Nanobody variants against UPF0235 protein GQ61_02030

Target, from Candidatus Nucleicultrix amoebiphila: MKTTKGYKLFIRLTPRSSKDKMGEIIMDREQSYIKIYVRALPEDNKANQALISFLSKTLKVPKSNIDIITGHTSRFKVLEIQGEIKNNLALFNR

Starting nanobody, numbered sequentially along its chain: QVQLVESGGGLVQAGGSLRLSCAASGFTSSINRMAWYRQAPGKEREWVAAIDDAGYDTRYADSVKGRFTISRDNAKNTVYLQMNSLKPEDTAVYYCNVKTEVTAGLYASYWGQGTQVTVSA

Structure prediction before any mutation:
């Protein structure tokens, strides 16, 4: 048996914030997004790198396991995360 | 424990048909979405088709529209991909993907081991 597990994450990124943090859940066009704030400037490459770094640290997964699948130039992004997010899923259930 | 069991792959001549199946078991919550992806040698994995909960909404990649049909048997927790008018370009490992909601905005995503489809000229 070789079923493998990962995650698909819908986020709305807010750059130029006072700190990197996970925010509230919002609804856009019948899809829920988790707001994530980063200090990095809004240039897509810098903010995207900060987002991946924040998620890597927060969820304790390697950066190489986190990919932005859609929305490279949009605040609304879809990411894939390979592997298990062990006991850190509680960070999403506030 | 969660298991995805794919079947139905094989070798077929161009113009032929195959039907893939993926039986899902061990899920404790409702399956939100079932999908098929494929990966040809040297290429990135690409999405092929998806079917949402209750089987009402189907979507297809442009390259397979009109030739492939995704369907779902909720009683068996099984998703199917009927592949007609197969072309050599359809040669790939086909992967079953199942998503379940962890919380709003976050989905657990499960992958089968894949089944080989080879279409000869």
């Amino acid at each position: 048996m070789k079923t493998t597990k990962g995650y698909k994450l819908f986020i709305r990124l807010t750059p130029r914030s006072s700190k990197d943090k996970m925010g509230e859940i919002i609804m856009d066009r019948e899809q829920s997004y988790i707001k994530i704030y980063v200090r990095a400037l809004p240039e897509d490459n810098k903010a995207n790198q900060a987002l991946i770094s924040f998620l890597s640290k927060t969820l304790k997964v390697p950066k190489s396991n986190i990919d932005i699948i859609t929305g490279h130039t949009s605040r609304f992004k879809v990411l894939e995360i390979q592997g298990e997010i062990k006991n850190n899923l509680a960070l999403f259930n506030r | 424990q969660v298991q995805l069991v794919e079947s139905g792959g094989g070798l077929v001549q161009a113009g032929g048909s195959l039907r893939l199946s993926c039986a899902a078991s061990g899920f404790t919550s409702s399956i939100n979405r079932m999908a098929w992806y494929r990966q040809a040698p040297g290429k990135e994995r690409e999405w092929v088709a998806a079917i949402d909960d209750a089987g009402y909404d189907t979507r297809y990649a442009d390259s397979v529209k009109g030739r492939f049909t995704i369907s779902r048997d909720n009683a068996k927790n099984t998703v199917y991909l009927q592949m007609n008018s197969l072309k050599p370009e359809d040669t790939a490992v086909y992967y079953c993907n199942v998503k379940t909601e962890v919380t709003a905005g976050l989905y657990a995503s499960y992958w089968g081991q894949g089944t080989q489809v080879t279409v000869s000229a």

All structures and outcomes here are computer predictions, and none has been confirmed by experiment.

1. Q: If we make T103I, A108Y and Y110L in the binder, do we lose affinity? A: Yes, predicted affinity falls sharply against the reference, meaning the best design so far, here the starting one. All three positions lie in CDR3. In the reference, Thr103 grazes target Ile25, Phe92 and Asn93, Ala108 rests on target Tyr7, and Tyr110 lies against target Thr3 and Lys5. The variant cannot be placed reliably on the target, so its contacts are unknown. Added bulk at 108 or the missing ring at 110 could be responsible.

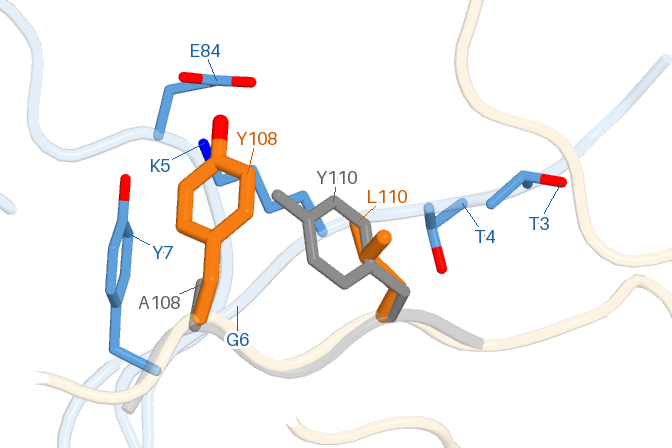
A108Y and Y110L overlaid on the reference pose near target Thr3, Lys5 and Tyr7, with old side chains gray, new ones orange and target residues blue. Throughout, dashed lines are the polar contacts of just the one model drawn; the text counts only contacts that most of the models share.

2. Q: Is G105P expected to be affinity-enhancing, affinity-reducing or affinity-neutral? A: Roughly neutral in the prediction, so the reference stays. Gly105 in CDR3 forms a backbone hydrogen bond with target Phe10. Proline keeps it, presumably through its carbonyl, and adds packing against target Phe10, Ile25, Ser32, Tyr33 and Ile34. Hydrogen bonds appear elsewhere, while binder Ala104 leaves target Ile25. There is room for the ring, but extra contacts bring no clear benefit.

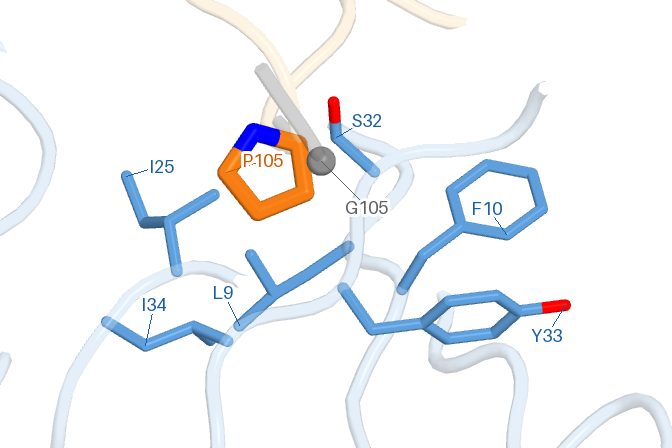
G105P beside target Phe10, Ile25, Ser32, Tyr33 and Ile34.

3. Q: Would you expect Y110K to loosen the binder's hold on the target? A: Yes, the modelled hold loosens greatly. Tyr110 covers target Thr3 and Lys5, and with lysine there no dependable complex emerges. This lone substitution shows that the position matters. Losing the broad tyrosine side chain is a likely cause, perhaps worsened by placing a positive charge beside target Lys5.

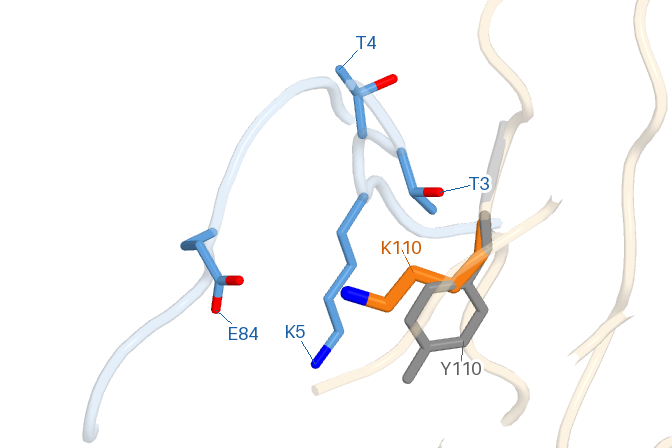
Y110K overlaid on the reference pose near target Thr3, Thr4 and Lys5.

4. Q: Could Y107G, S109K and Y110F boost binding? A: No, predicted binding drops steeply. In the reference, binder Tyr107 and Ser109 pair their backbones with target Lys8 and Gly6, like neighbouring strands in a sheet, while their side chains meet target Phe10 and Tyr7. The variant's position is unresolved. Glycine removes a ring and may loosen the strand, lysine adds charge near a lysine-rich stretch, and phenylalanine drops the hydroxyl at 110. Any of these could contribute.

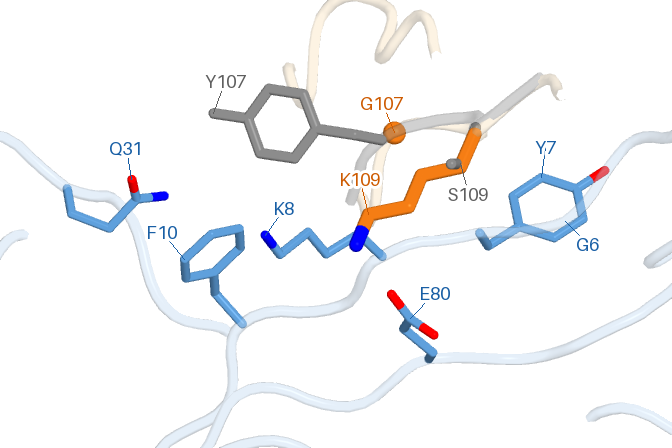
S109K and Y107G overlaid on the reference pose near target Gly6, Tyr7, Lys8 and Phe10.

5. Q: Are V102R, G105R and Y107F tolerated without loss of affinity? A: No, a large loss is predicted. Binder Val102 only brushes target Tyr7 and Leu89, while Gly105 and Tyr107 sit by target Phe10. No trustworthy arrangement is found for the variant. Long, charged arginines may suit these largely nonpolar surroundings poorly, although their effect cannot be separated from that of phenylalanine at 107.

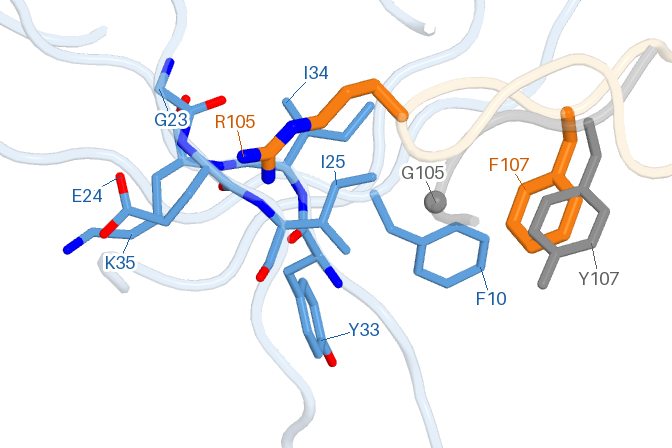
Y107F and G105R overlaid on the reference pose near target Phe10, Ile25, Tyr33 and Ile34.

6. Q: Do A104V, G105L, L106E and S109E strengthen or weaken the complex? A: They weaken it greatly in the prediction. Binder Ala104 touches target Ile25, Gly105 and Ser109 provide backbone pairing, and Leu106 nestles among target Tyr7, Leu9 and Phe92. The variant has no convincing placement. Glutamate at 106 is a natural suspect, since burying a charge in an oily patch is costly, but it is not tested alone.

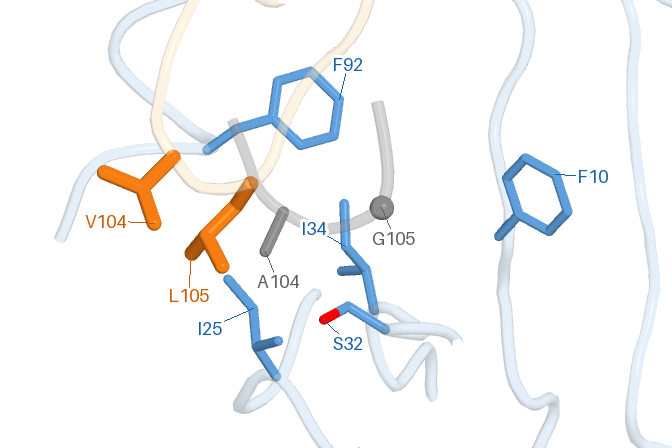
G105L and A104V overlaid on the reference pose near target Phe10, Ile25, Ile34 and Phe92.

7. Q: If we make K99D, A104V, A108Q and Y110D, do we lose affinity? A: Yes, computed affinity falls a long way. Binder Lys99 in CDR3 lies against the like-charged target Lys8, so aspartate looks reasonable there. However, the variant also alters the residues meeting target Ile25 and Tyr7, and removes Tyr110 from target Thr3 and Lys5. Its binding geometry is too uncertain to show whether any single substitution helps.

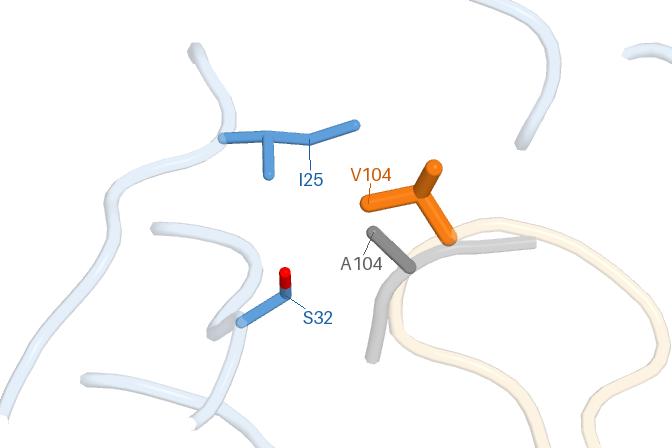
A104V near target Ile25 and Ser32.

8. Q: Taken together, are D53V, Y56G, G105A and A108D affinity-enhancing, affinity-reducing or affinity-neutral? A: Strongly affinity-reducing, as predicted. Binder Asp53 and Tyr56 belong to CDR2 and make no lasting contact with the target, whereas Gly105 bonds to target Phe10 and Ala108 rests on target Tyr7. The variant does not settle reliably on the target. The cause could lie at the interface or in an indirect change to the nanobody's loops.

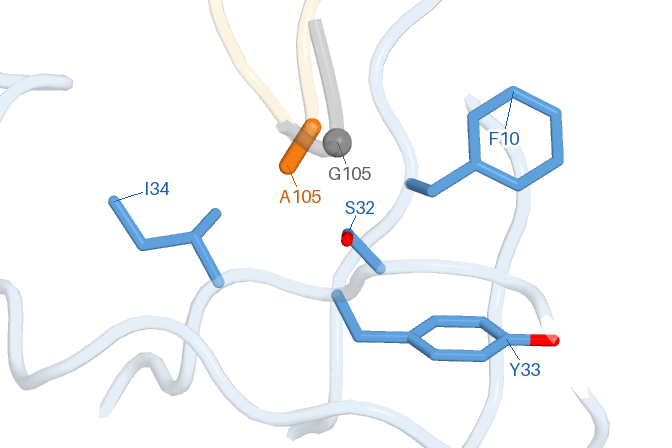
G105A near target Phe10, Ser32, Tyr33 and Ile34.

9. Q: Would you expect A108G to loosen the binder's hold? A: Yes, it is predicted to loosen. The methyl group of binder Ala108 lies against target Tyr7, while glycine only skims target Gly6 and Tyr7. Having no side chain probably costs both contact and stiffness in the middle of the paired strand.

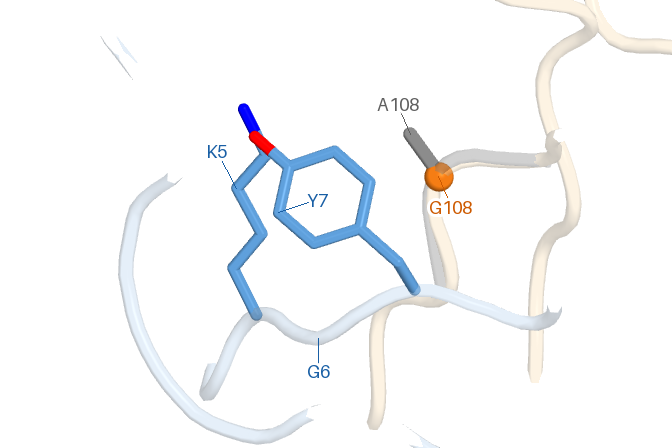
A108G beside target Lys5, Gly6 and Tyr7.

10. Q: Could V102A, A104P and Y110L boost binding? A: No, modelled binding is much poorer. The substitutions shrink binder Val102 near target Tyr7 and Leu89, constrain position 104 by target Ile25, and remove the ring beside target Thr3 and Lys5. No reliable complex results. Every variant so far that replaces Tyr110 fares badly, which points suspicion there without clearing the other substitutions.

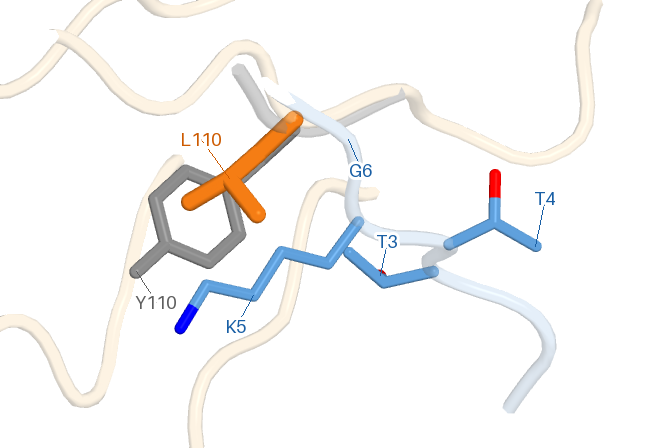
Y110L overlaid on the reference pose near target Thr3, Thr4, Lys5 and Gly6.

11. Q: Is A104P on its own tolerated without loss of affinity? A: Yes, and predicted affinity even improves, so this variant becomes the reference. Alanine and proline both touch target Ile25, so the contacts do not explain the gain. Proline restricts the backbone and may hold CDR3 in a shape suited to binding. The poor showing of variant 10 evidently hid a substitution that is useful alone.

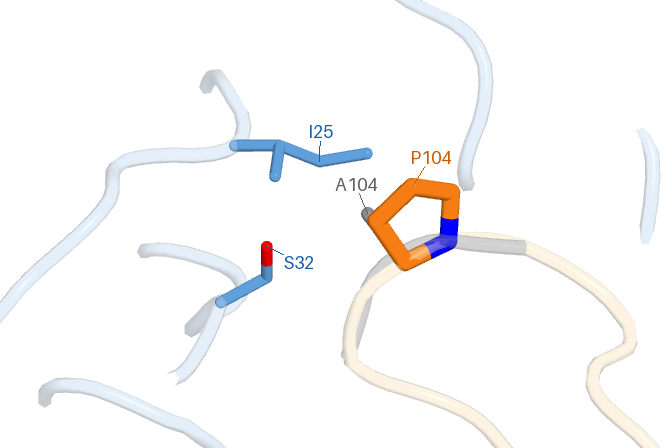
A104P beside target Ile25 and Ser32.

12. Q: Do K99E, V102L and Y107W strengthen or weaken the complex? A: They are predicted to strengthen it, and all three join Pro104 in the new reference. Binder Glu99 still lies against target Lys8, but a salt bridge replaces the pairing of like charges. Position 102 trades target Leu89 for Tyr7, which binder Ala108 no longer leans on. Trp107 preserves the backbone bond to target Lys8 and offers a larger ring to target Phe10. The charge reversal is the clearest chemical explanation, though this variant cannot apportion the credit.

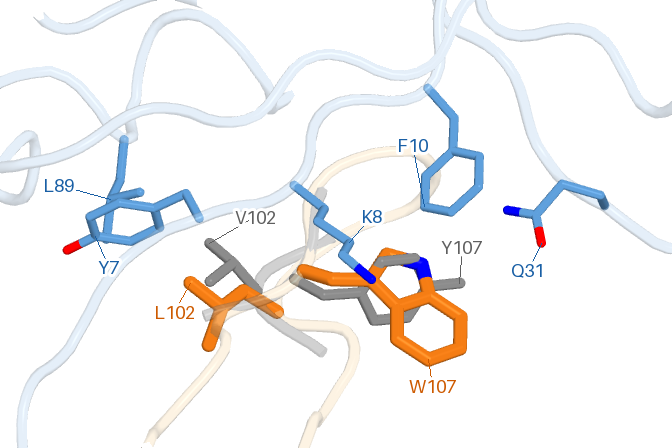
Y107W and V102L near target Tyr7, Lys8, Phe10 and Leu89.

13. Q: If we make G105A, do we lose affinity? A: Yes, predicted affinity falls, and the reference keeps glycine. Alanine retains the backbone bond to target Phe10 and adds contact with target Tyr33 and Ile34, while binder Thr103 reaches target Asn93. These contacts look favorable and do not account for the loss. Size alone is an unlikely reason, since proline is tolerated here in variant 2, albeit with different neighbours.

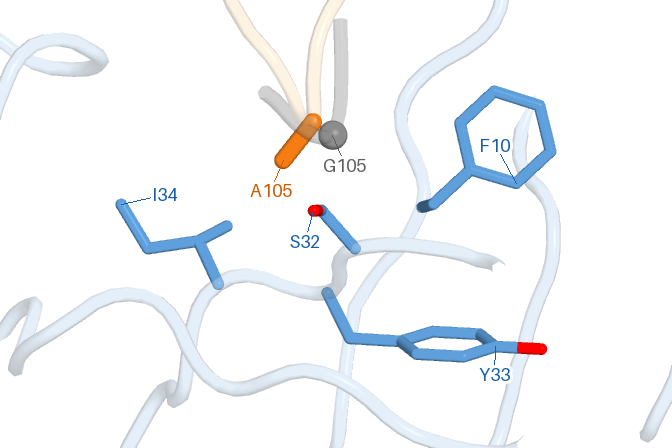
G105A beside target Phe10, Ser32, Tyr33 and Ile34.

14. Q: Is D57E expected to be affinity-enhancing, affinity-reducing or affinity-neutral? A: About neutral in the prediction, and it is not carried forward. Neither acid at this CDR2 position holds a steady contact with the target. Lengthening the side chain while keeping its charge probably changes little that the target encounters.

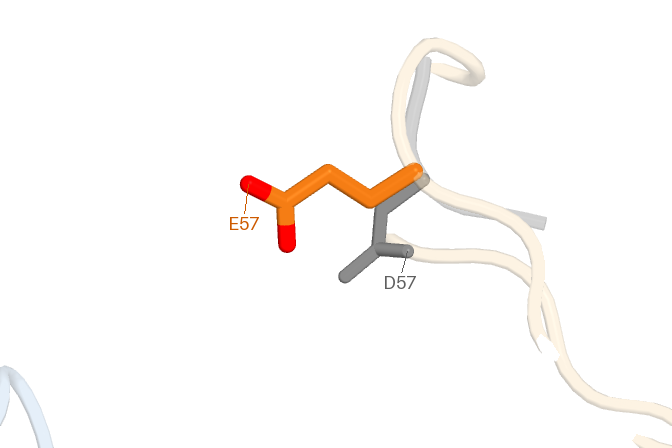
D57E, with no target residue close enough to be drawn.

15. Q: Would you expect R33K, L102F, G105T and L106I to loosen the binder's hold? A: Yes, the computed hold is much looser. In CDR1, Arg33 sits near the like-charged target Lys8, whereas lysine finds no steady partner. Phe102 moves from target Tyr7 to Lys86 and Leu89. Thr105 keeps its backbone bond and presses against target Ile25, Ser32, Tyr33 and Ile34, and Ile106 adds target Leu89 to the existing hydrophobic contacts. Meanwhile, binder Thr103 loses target Phe92 and Pro104 loses target Ile25. Bulkier or differently branched side chains may be displacing the loop tip.

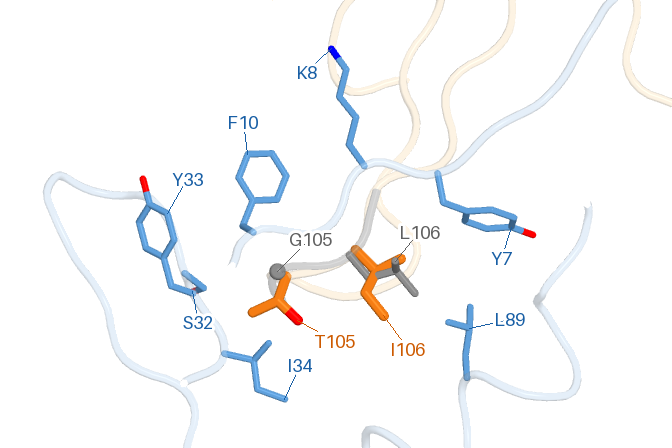
L106I and G105T near target Tyr7, Phe10, Tyr33, Ile34 and Leu89.

16. Q: Could P104M, S109N and Y110D boost binding? A: No, predicted binding declines heavily. Binder Met104 touches target Ser32 as well as Ile25, but gives up proline's rigidity. Asn109 keeps the backbone bond to target Gly6, meets target Tyr7 and Lys8, and hydrogen-bonds to target Glu80. Asp110 still touches target Lys5 but forms no salt bridge, and both it and binder framework Leu4 lose target Thr3. Losing the proline and the tyrosine plausibly outweighs the new contacts.

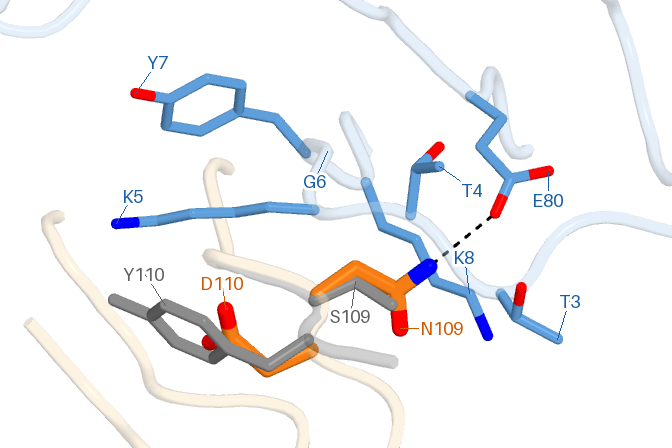
S109N and Y110D near target Thr3, Lys5, Gly6, Tyr7, Lys8 and Glu80.

17. Q: Are Y56S, T103R, G105A and A108D tolerated without loss of affinity? A: Yes, predicted affinity improves, and all four enter the new reference. Binder Asp108 forms a salt bridge with target Lys5, which alanine only grazed. Arg103 keeps the contact with target Phe92, extends along the helix to Leu89 and hydrogen-bonds to target Asn93. Ala105 adds contact with target Tyr33 and Ile34, while position 56 remains without a steady partner. Elsewhere, binder Arg33 and Asn97 gain hydrogen bonds to target Gln31 and Lys8, respectively, and Leu106 leaves target Tyr7. Because G105A alone is unfavorable in variant 13, Arg103 and Asp108 are likelier sources of the gain. Yet G105A and A108D also occur in variant 8, so context appears to matter.

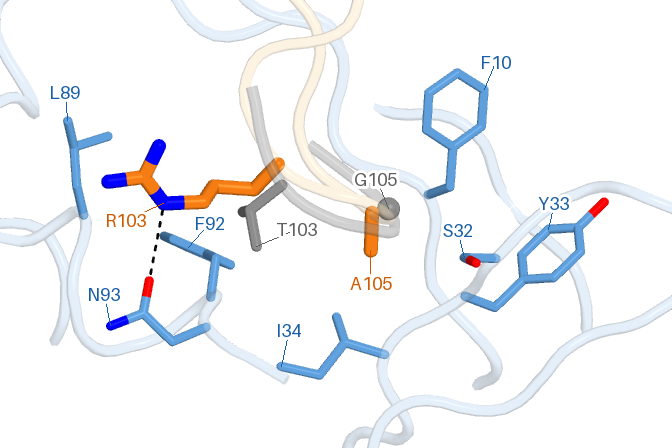
G105A and T103R near target Phe10, Tyr33, Ile34, Leu89, Phe92 and Asn93.

18. Q: Does E99R strengthen or weaken the complex? A: It weakens the modelled complex greatly. Binder Arg99 still lies against target Lys8, but the salt bridge is gone, as is the hydrogen bond from binder Arg33 to target Gln31. This lone substitution supports the inference from variant 12 that target Lys8 is better met by an acid than by another positive side chain.

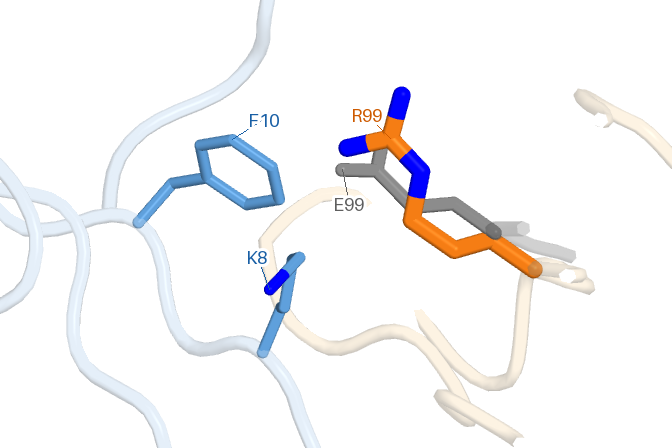
E99R beside target Lys8 and Phe10.

19. Q: If we make S29R, A105G and W107Y, do we lose affinity? A: Yes, predicted affinity falls, and the reference stands. Position 29 in CDR1 has no steady target contact before or after. Binder Gly105 keeps its backbone bond but gives up target Tyr33 and Ile34. Tyr107 retains the contacts with target Lys8 and Phe10 and adds a hydrogen bond to target Gln31. Elsewhere, binder Leu106 loses target Ile85 and Ser109 loses its hydrogen bond to target Lys8, though binder Arg59 gains a salt bridge with target Glu30. Reduced nonpolar packing may explain the decline, but no substitution is isolated.

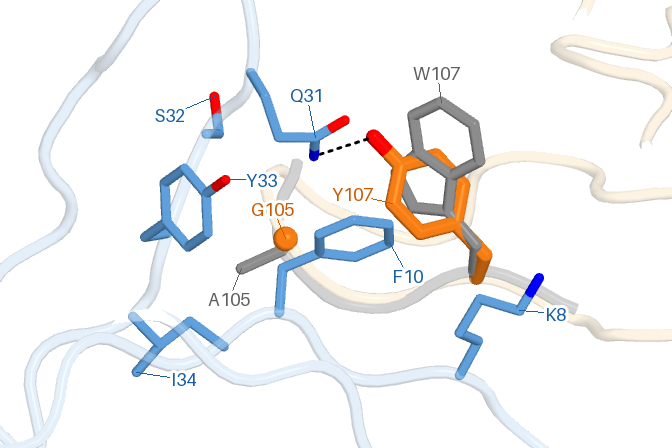
A105G and W107Y near target Lys8, Phe10, Gln31, Tyr33 and Ile34.

The best design overall is variant 17, which carries Y56S, K99E, V102L, T103R, A104P, G105A, Y107W and A108D. It is predicted to bind far better than the starting nanobody, with a confidently modelled interface.

Final sequence: QVQLVESGGGLVQAGGSLRLSCAASGFTSSINRMAWYRQAPGKEREWVAAIDDAGSDTRYADSVKGRFTISRDNAKNTVYLQMNSLKPEDTAVYYCNVETELRPALWDSYWGQGTQVTVSA

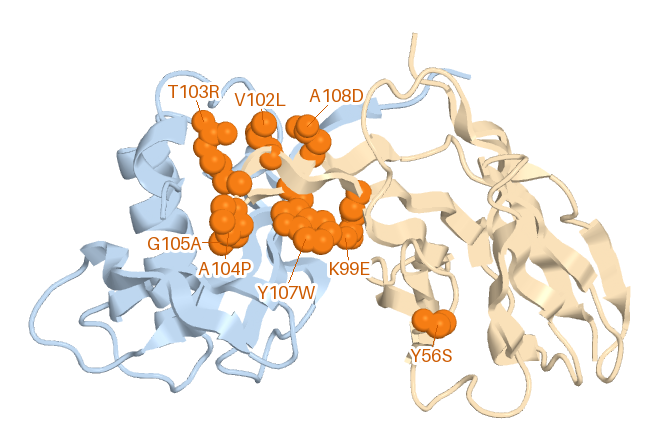
The final complex, with the target pale blue, the binder pale orange and side chains that differ from the start as orange spheres.

The predictions favor a binder that lays CDR3 alongside the target strand running from Thr4 to Phe10. The backbones of binder positions 105, 107, 109 and framework 111 pair with target Phe10, Lys8, Gly6 and Thr4, respectively. Acids suit the lysines on this strand, with binder Glu99 facing target Lys8 and Asp108 facing target Lys5. The evidence is firmer for Glu99, which is tested by a lone substitution.

Around this strand, the favored design places hydrophobic binder side chains against nonpolar target surfaces: Leu102 on Tyr7, Trp107 on Phe10, and Leu106 among Leu9, Ile85 and Phe92. Binder Arg103 spans target Leu89 and Phe92 and bonds to Asn93, although most of these choices are tested only in groups. Proline is favored at 104, probably for its stiffness, and tyrosine at 110, where every variant with a replacement fares much worse. At 105, glycine, alanine or proline can fit, depending on the rest of the loop.

The predictions argue against positive charge at 99 or 110 and against glycine at 108. More tentatively, they discourage charge at 106 and long or branched side chains at 105. Added contacts alone are an unreliable guide, since several variants gain them without any rise in predicted affinity.